The binder, a nanobody, covered a patch on the pyridoxine/pyridoxamine 5'-phosphate oxidase of Anaeromyxobacter dehalogenans formed mainly by an alanine-rich helix near the N terminus and a neighboring strand. Small side chains left parts of this helix open to hydrophobic contact, with charged residues in between.

Target sequence: MPLPPSAAPDPIARFRDALARAAAASPHDATAAALATADARGAPSVRMVLVKSADARGFAFFTNRESRKARDLAANPRAALCFHWPALEEQVRVEGAVTPLPDAEADAYFRSRPRESRVGAWASRQSAPLGDRAELEAAVREVEARFPGDEIPRPPFWGGYLVAPERIEFWRSGPGRLHHRTVYVRRGDGWEVGALQP

Starting nanobody sequence: EVQLVESGGGLVQPGGSLRLSCAASGFTSSNYFSGWFRQAPGQEREFVAAIYRSSGYTDYSDSAEGRFTISRDNAKNTVYLQMNSLKPEDTGVYFCARLDFGVHLNSDLVWGQGTQVTVSS

Predicted complex (target, then binder):
């Protein structure tokens, strides 16, 4: 039985294929991932983010730069992502160093969003504590009055982060708990690939 | 307006063959996932086969590998599923699906309406 692990596809291409299969299997947003961060002393924190791009540089997401996750990344610029696709019984696990996305790139992504989403990014910062929808609706009207045309600049508190993968694991459930684990470890400009025990 | 239209389903005896077609129109991206899925009555939709546009890589479910072949005709903007050695458990509605890869990730697949495949003596 030939087993050419050295011919395994690029892990980013493999991730995109897996994402498409996951999206086909469930209405759940397949771009959602658990993001793990830790503070300077190593105290962990986790939450869901939507991953907005994946390419040769890594995995990008956008968030409020004043959040707990952003403070963790400022003190400890490392993260893990876990994509969990139960309909496929698959996971993708990513670990690596984190850098902020350049402002120009964050601006370009922000401009590509629907106008309603761009307004919402501003309005959510201006809202009173959640639980009063009327206050949120008033904040939206204020933002629309402030930016009446189609040009809405990116809020200064809204930005992107890039997880540059050092390790990517593809996990798939197997019969008898003999799960399939394929791990890509960054080596220079390329990847070493291998299988792990279940 | 984007659209996928399946054809080629029908009634076939065990051991027979069918070729399904998925004609695409209105799509603009040259970088995409395309795949076939099936659903038996009372069951969840399951993956059958996929083809990745730029590399030509294909992937198959365990049940399809060795029996089914996915292929593409770029001139006709059509993806095919050749199904050989059909078994009664292959019975179901077969859907094609496509996800265009843009600059940013998304999970917004486009689905066809499906074509019925029935394998029965």
């Amino acid at each position: 039985m030939p087993l050419p692990p050295s011919a395994a596809p690029d892990p980013i291409a493999r991730f995109r294929d897996a994402l498409a299969r996951a999206a086909a299997a469930s209405p759940h947003d397949a771009t959602a991932a658990a993001l793990a961060t830790a503070d300077a002393r190593g105290a962990p924190s986790v939450r869901m983010v939507l991953v907005k791009s994946a390419d040769a540089r890594g995995f990008a997401f956008f968030t409020n730069r004043e959040s707990r996750k952003a403070r963790d990344l400022a003190a400890n610029p490392r993260a893990a992502l876990c994509f969990h696709w139960p309909a496929l019984e698959e996971q993708v696990r990513v670990e690596g160093a984190v850098t902020p996305l350049p402002d120009a790139e964050a601006d370009a992504y922000f401009r590509s969003r629907p106008r309603e989403s761009r307004v919402g990014a501003w309005a959510s910062r201006q809202s009173a504590p959640l639980g009063d929808r009327a206050e949120l609706e008033a904040a939206v009207r204020e933002v629309e009055a402030r930016f009446p045309g189609d040009e809405i600049p990116r809020p200064p508190f809204w930005g992107g982060y890039l997880v540059a993968p050092e390790r990517i694991e593809f996990w798939r459930s197997g019969p008898g708990r003999l799960h399939h684990r394929t791990v890509y470890v960054r080596r220079g400009d390329g990847w070493e690939v291998g299988a792990l025990q279940p | 307006e984007v659209q996928l239209v399946e054809s080629g389903g029908g009634l076939v005896q065990p051991g027979g063959s069918l070729r399904l077609s998925c004609a695409a129109s209105g799509f603009t991206s040259s970088n995409y996932f395309s795949g076939w899925f099936r659903q038996a009555p009372g069951q969840e939709r399951e993956f059958v086969a996929a083809i990745y546009r730029s590399s030509g890589y294909t992937d198959y479910s365990d049940s399809a590998e060795g029996r089914f072949t996915i292929s593409r005709d770029n001139a006709k903007n059509t993806v095919y599923l050749q199904m050989n050695s059909l078994k009664p458990e292959d019975t179901g509605v077969y859907f094609c699906a496509r996800l265009d890869f843009g600059v940013h990730l998304n999970s917004d697949l486009v689905w066809g309406q499906g074509t019925q495949v029935t394998v029965s003596s």

Numbering ran sequentially along each chain, without an antibody scheme. At the outset, binder F33, F37, F47, L99, F101, L109 and W111 lined the target helix from R16 to A24, and binder D59 formed a salt bridge with target R21. In CDR3, L105 lay between target L19 and the V51 to A54 strand, sharing a backbone hydrogen bond with target K52. Nothing was measured in a laboratory; structures were predicted by a model, and every effect was judged from the computed interface. Each trial was built on and compared with the best design so far, called the template.

Trial 1. When F33L and H104F were modeled together, the complex was stabilized, and this variant became the template. In CDR1, the smaller residue 33 exchanged target A20 and R21 for R16 and D17. In CDR3, H104 had rested against target Y109, whereas F104 also reached A108 and S112. A nonpolar ring plausibly suited this second helix better, although neither mutation was tested alone.

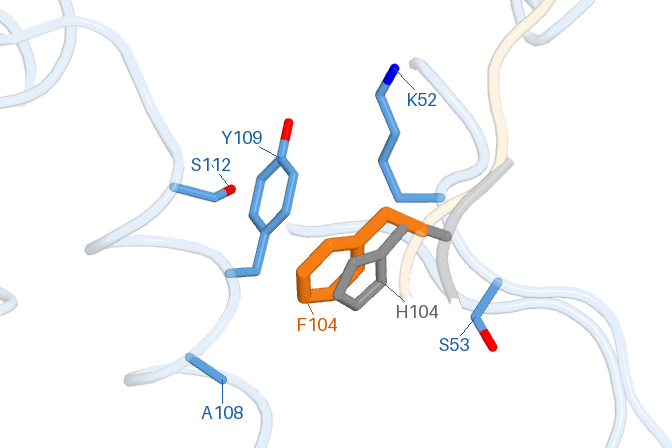
H104F beside target K52, S53, A108, Y109 and S112, with the old side chain gray, the new one orange and target residues blue. These views use one predicted model apiece and draw its polar contacts as dashes; the text follows the consensus of the predictions, so the two can differ.

Trial 2. As for Y32D, L105F and N106R, predicted binding suffered greatly, and the template was kept. Binder Y32 in CDR1 had lacked a stable partner, N106 had grazed target L19 and T31, and L105 had been seated against the strand. The variant could not be placed reliably, so the effects of added bulk and altered charge could not be separated.

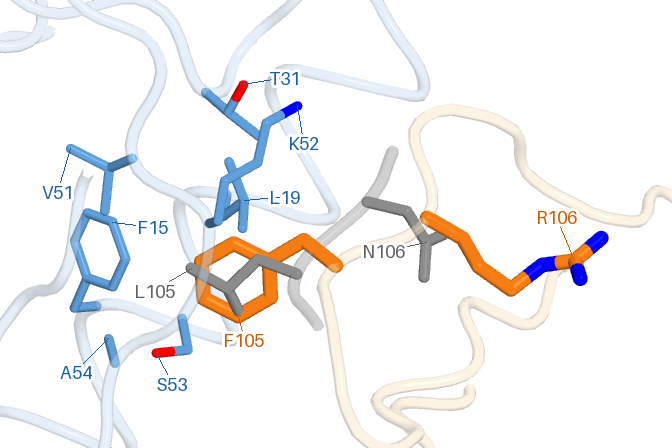
L105F and N106R near target F15, L19, T31 and V51 to A54.

Trial 3. If T58I, L105F and D108S were made, binding would be expected to be severely compromised, so the set was dropped. No dependable binding geometry emerged. Of the original residues, only L105 had held steady contact with the target, which cast suspicion on its replacement without isolating it.

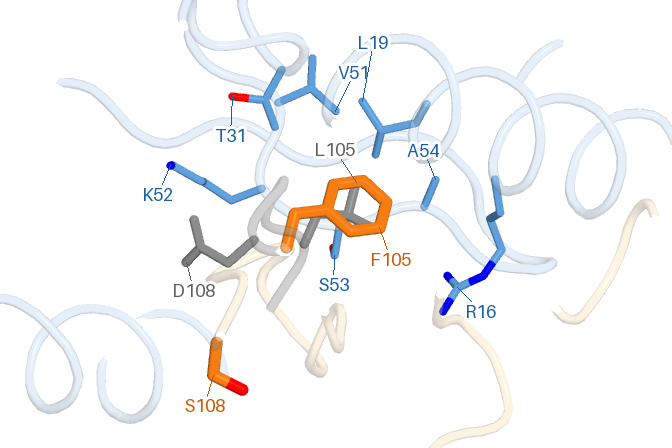
L105F and D108S with target R16, L19, T31 and V51 to A54.

Trial 4. In the Y57Q variant, the predicted interaction was weakened, and the template stood. This CDR2 tyrosine had lain across target A13, R14 and D17, while glutamine only brushed P9, D10, A13 and R14. In this template, the broad ring apparently supplied packing that a narrow polar chain could not.

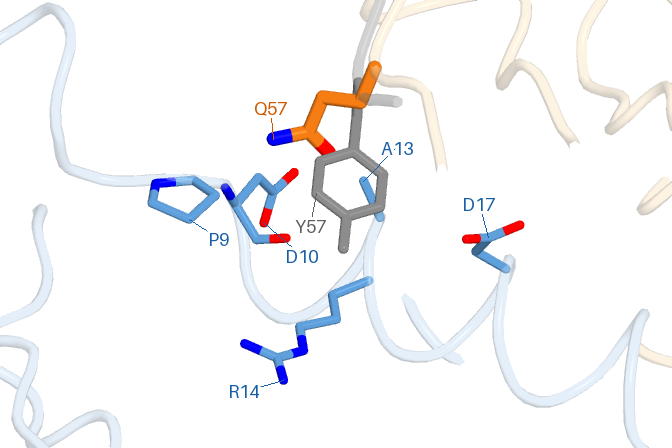
Y57Q beside target P9, D10, A13, R14 and D17.

Trial 5. Model output for Y57S, L105F, N106R and S107P indicated heavily impaired binding, and none was retained. The set removed the CDR2 ring and rewrote the CDR3 segment by the target strand, including S107, which had skimmed target A23, D29 and A30. The position of the binder became uncertain, leaving no new contacts to interpret.

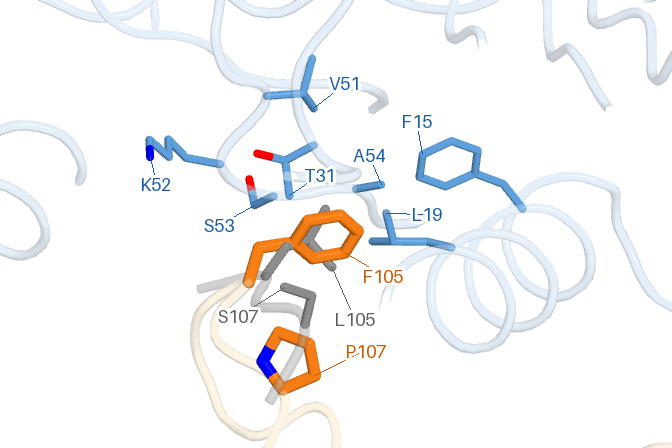
L105F and S107P with target F15, L19, T31 and V51 to A54.

Trial 6. When Y57S was modeled alone, the complex was destabilized, and the template was unchanged. No trustworthy arrangement was found. Serine is too short to span target A13, R14 and D17 as tyrosine had, so this result, like the glutamine one, suggested that the current template relied on the ring.

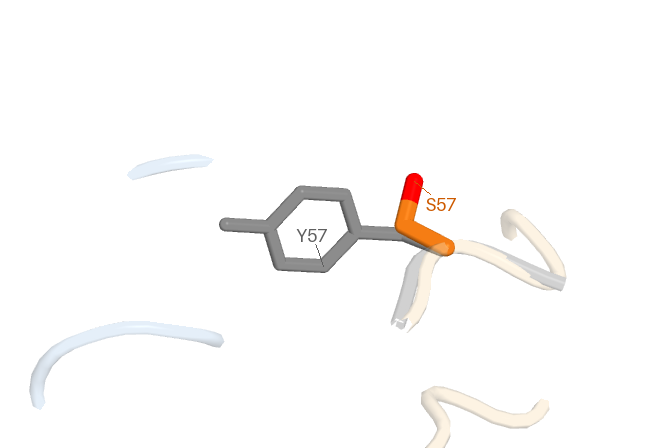
Y57S, with the old binder laid onto the new pose and no target residue near enough to draw.

Trial 7. With Y57S and L105F combined, predicted binding suffered badly, and the pair was set aside. Both the helix contact of Y57 and the strand contact of L105 were altered, and the binder found no clear placement. The loss exceeded that from Y57S alone, implying that F105 carried its own cost in this background.

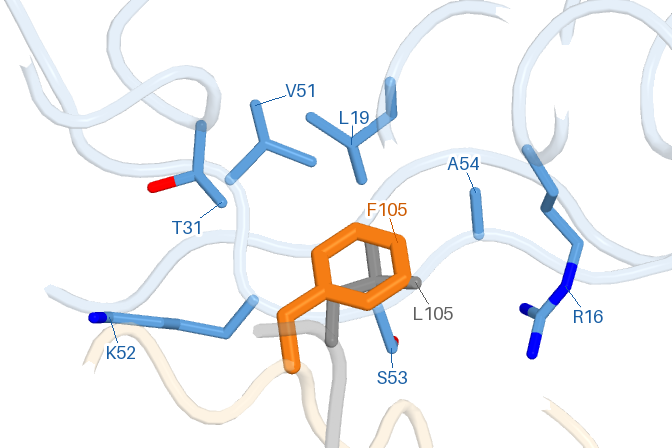
L105F among target R16, L19, T31 and V51 to A54.

Trial 8. If N31S, Y32D, D100T and S107P were made, binding would be expected to stay about the same, so the template remained. Binder S31 lost the hydrogen bond that N31 had made to target R16, D32 lightly touched that arginine, and T100, like D100, had no lasting contact. P107 settled more closely against target A23. As the binder shifted, its Y52 moved from target R16 to D17, L33 and Y57 left D17, L33 gained target R21, and F37 gained target A25. These exchanges may have roughly canceled.

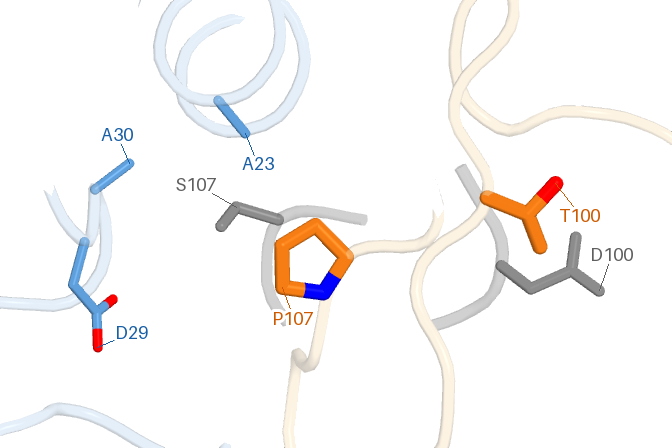
S107P and D100T with target A23, D29 and A30.

Trial 9. In the variant carrying Y52W and L105W, the predicted interaction was greatly weakened, and both were discarded. Binder Y52 in CDR2 had leaned on and hydrogen-bonded to target R16, while L105 had filled the space beside the strand. Tryptophan may have been too large at either site, but the modeled complex was too uncertain to show this.

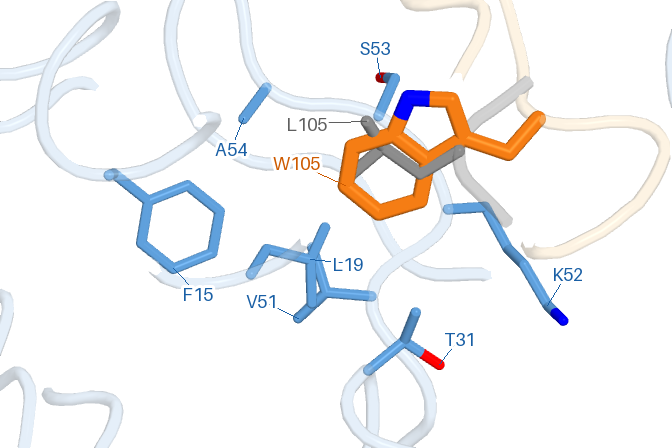
L105W among target F15, L19, T31 and V51 to A54.

Trial 10. Model output for N31S, Y32D, Y57S and L105F indicated improved binding, and all four entered the template. Binder F105 kept target L19, K52 to A54 and the backbone hydrogen bond, trading V51 for F15 and T31. Binder S31 gave up the bond to target R16, D32 had no steady partner, and S57 only grazed target D17. The binder also shifted, so that its Y52 moved from target R16 to D17, its S55 hydrogen-bonded to D17, and its D59 no longer sat near that like charge.

This variant differed from that of trial 7 only by N31S and Y32D. The CDR1 pair therefore seemed to permit a placement that accommodated F105 and no longer needed Y57, perhaps by releasing target R16.

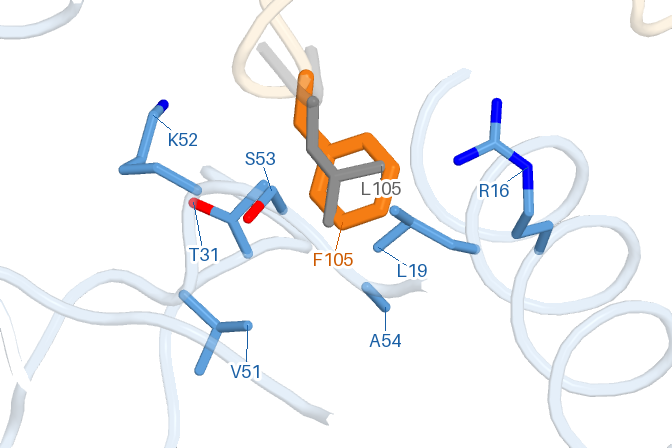
L105F beside target R16, L19, T31 and V51 to A54.

Trial 11. When L33D, L99I and L109W were modeled, the complex was strongly destabilized, and the template was kept. Binder L33 had covered target A20 and R21, L99 had covered A20, A23 and A24, and L109 had met A24. No reliable structure resulted. A charge, a branch near the backbone or a bulky ring could each have disturbed the fit over these alanines.

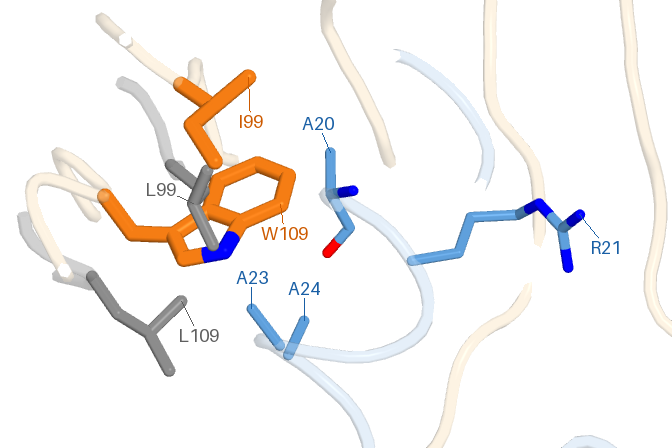
L109W and L99I with target A20, R21, A23 and A24.

Trial 12. In the case of Y52F, L99V and F104L, predicted binding suffered sharply, and the set was rejected. Binder F52 stayed against target D17 and R21 but lacked the hydroxyl that had bonded to R21. V99 kept target A20 and lost A23 and A24, while L104 kept target Y109 and lost A108 and S112. New contacts from binder F101 to target A23 and from the G102 backbone to target R16 evidently did not compensate.

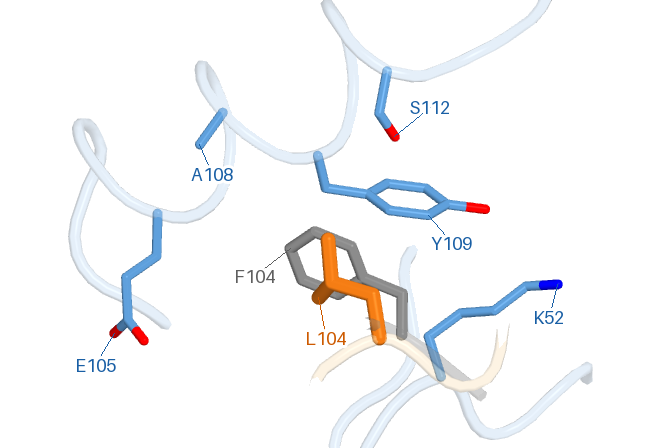
F104L near target K52, E105, A108, Y109 and S112.

Trial 13. If R53G, V103P and L109V were made, binding would be expected to improve greatly, and this variant became the template. Binder residue 53 in CDR2 had no stable contact before or after. In CDR3, P103 newly brushed target K52, and V109 reached target A23 as well as A24. Meanwhile, binder S55, L99 and F105 lost target D17, A23 and F15, respectively. These modest changes did not explain so large a gain, though proline may have steadied the loop carrying F104 and F105.

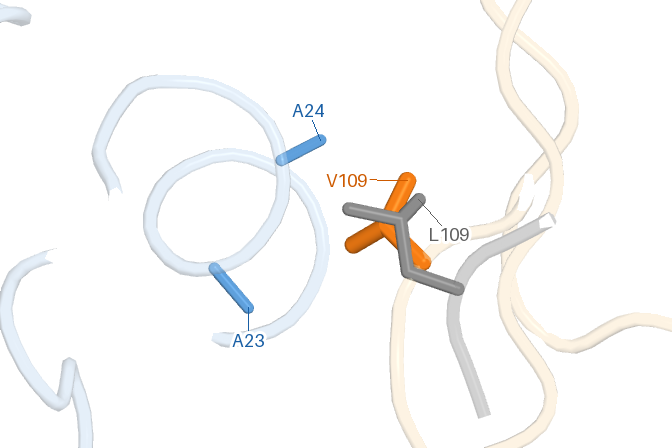
L109V beside target A23 and A24.

Trial 14. In the variant with Y52F and F104L, the predicted interaction was much weakened, and the template stood. Binder F52 again lost the hydrogen bond to target R21. F104 had contacted target K52, A108, Y109 and S112 and made a backbone hydrogen bond to K52, whereas L104 retained only Y109. Binder F105 regained target F15. With L99 intact this time, the loss pointed to the hydroxyl at 52, the ring at 104, or both.

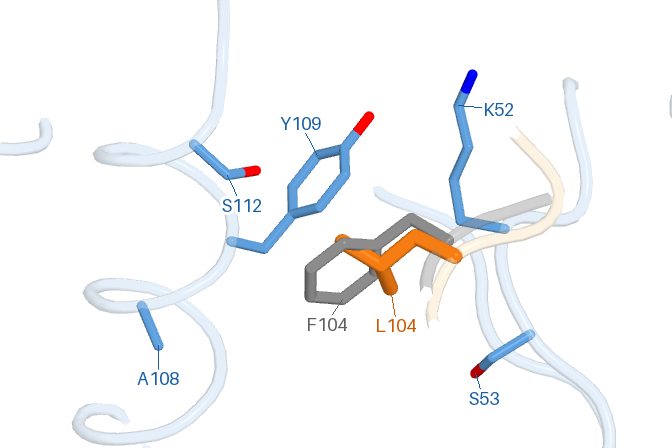
F104L with target K52, S53, A108, Y109 and S112.

Trial 15. Model output for F101W and F105L indicated essentially unaltered binding, and the pair was not adopted. Binder W101 held target L19 and A20 but lost R16, L105 kept the neighbors of F105 except target A54, and L99 lost target A20. Both positions seemed to tolerate another hydrophobic residue, unless opposing effects had canceled.

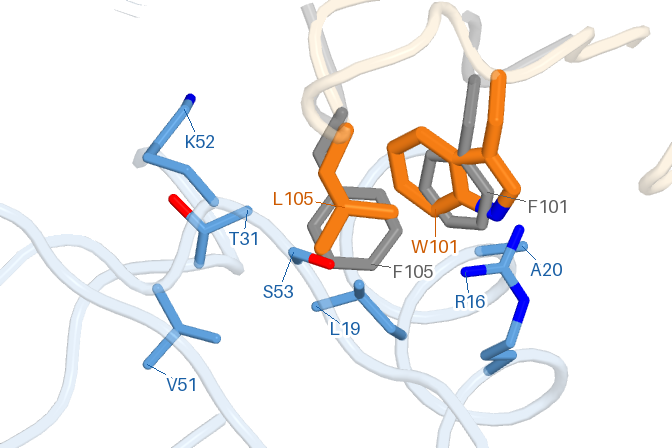
F105L and F101W with target R16, L19, A20, T31 and V51 to S53.

Trial 16. When D59L, L99F and F104Q were modeled, the complex was severely destabilized, and none was carried forward. The mutations removed the CDR2 charge that paired with target R21, enlarged the residue over target A20, and put a polar amide in place of the ring between target K52 and the second helix. Each was a plausible liability, but without a credible placement their shares were unknown.

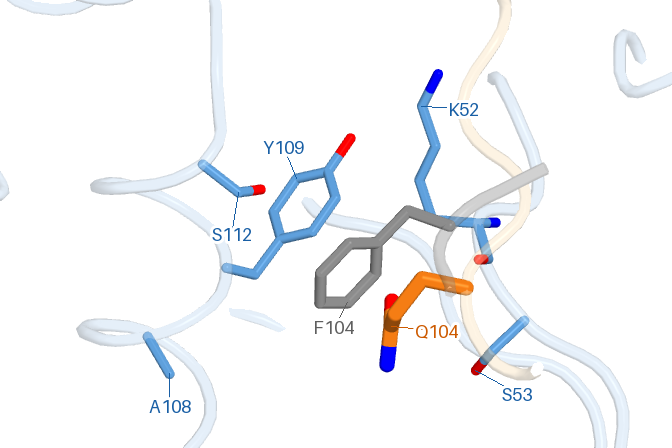
F104Q with target K52, S53, A108, Y109 and S112.

Trial 17. As for D100T, predicted binding improved, and the mutation was kept. Neither side chain at this CDR3 position touched the target steadily. Nearby, binder L99 regained target A23 and A24 and F105 regained target F15, while V109 and W111 withdrew from target A24. The benefit was presumably indirect, through the shape or charge of the loop.

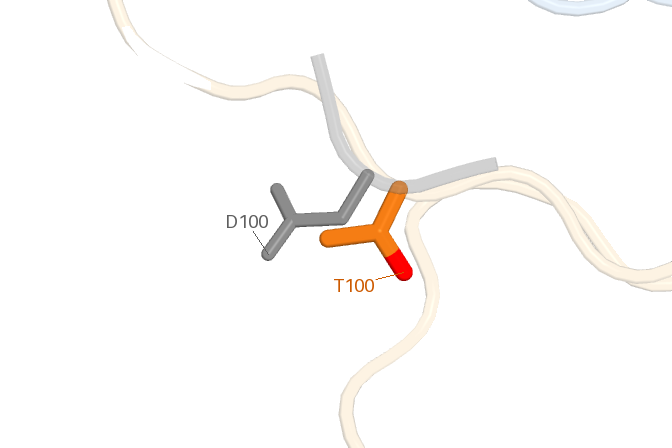
D100T, with no target residue near enough to draw.

The design from trial 17 was the best overall, with a confidently modeled interface and far better predicted binding than the start. It carried N31S, Y32D, F33L, R53G, Y57S, D100T, V103P, H104F, L105F and L109V.

Final sequence: EVQLVESGGGLVQPGGSLRLSCAASGFTSSSDLSGWFRQAPGQEREFVAAIYGSSGSTDYSDSAEGRFTISRDNAKNTVYLQMNSLKPEDTGVYFCARLTFGPFFNSDVVWGQGTQVTVSS

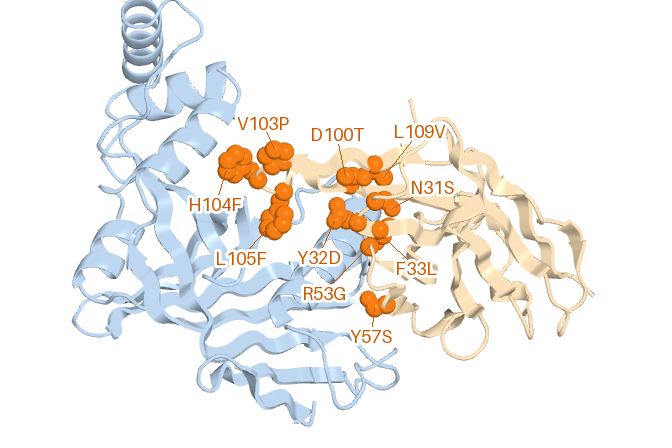
The whole final complex, with the target pale blue, the binder pale orange and side chains that differ from the start as orange spheres.

Taken together, the predictions favored a hydrophobic cover for the target helix from L19 to A25, supplied by binder L33, L99 and F101 and framework F37 and F47. They favored polar partners for target R21, namely an acid at binder position 59 and a tyrosine hydroxyl at 52. In CDR3, they favored phenylalanine at 104, bridging target K52 and the A108 to S112 helix, and leucine or phenylalanine at 105, between target L19 and the strand. Threonine at 100 and the combination of G53, P103 and V109 also helped, despite little direct contact.

The predictions disfavored sets that put charge at binder position 33, replaced L99, removed the ring at 104 along with a polar partner of target R21, or placed tryptophan at 52 and 105, although these liabilities were seen only in combination. Other preferences depended on context. Losing Y57 and introducing F105 were both unfavorable in the earlier template, and were favored only together with S31 and D32, when the binder sat differently on the helix.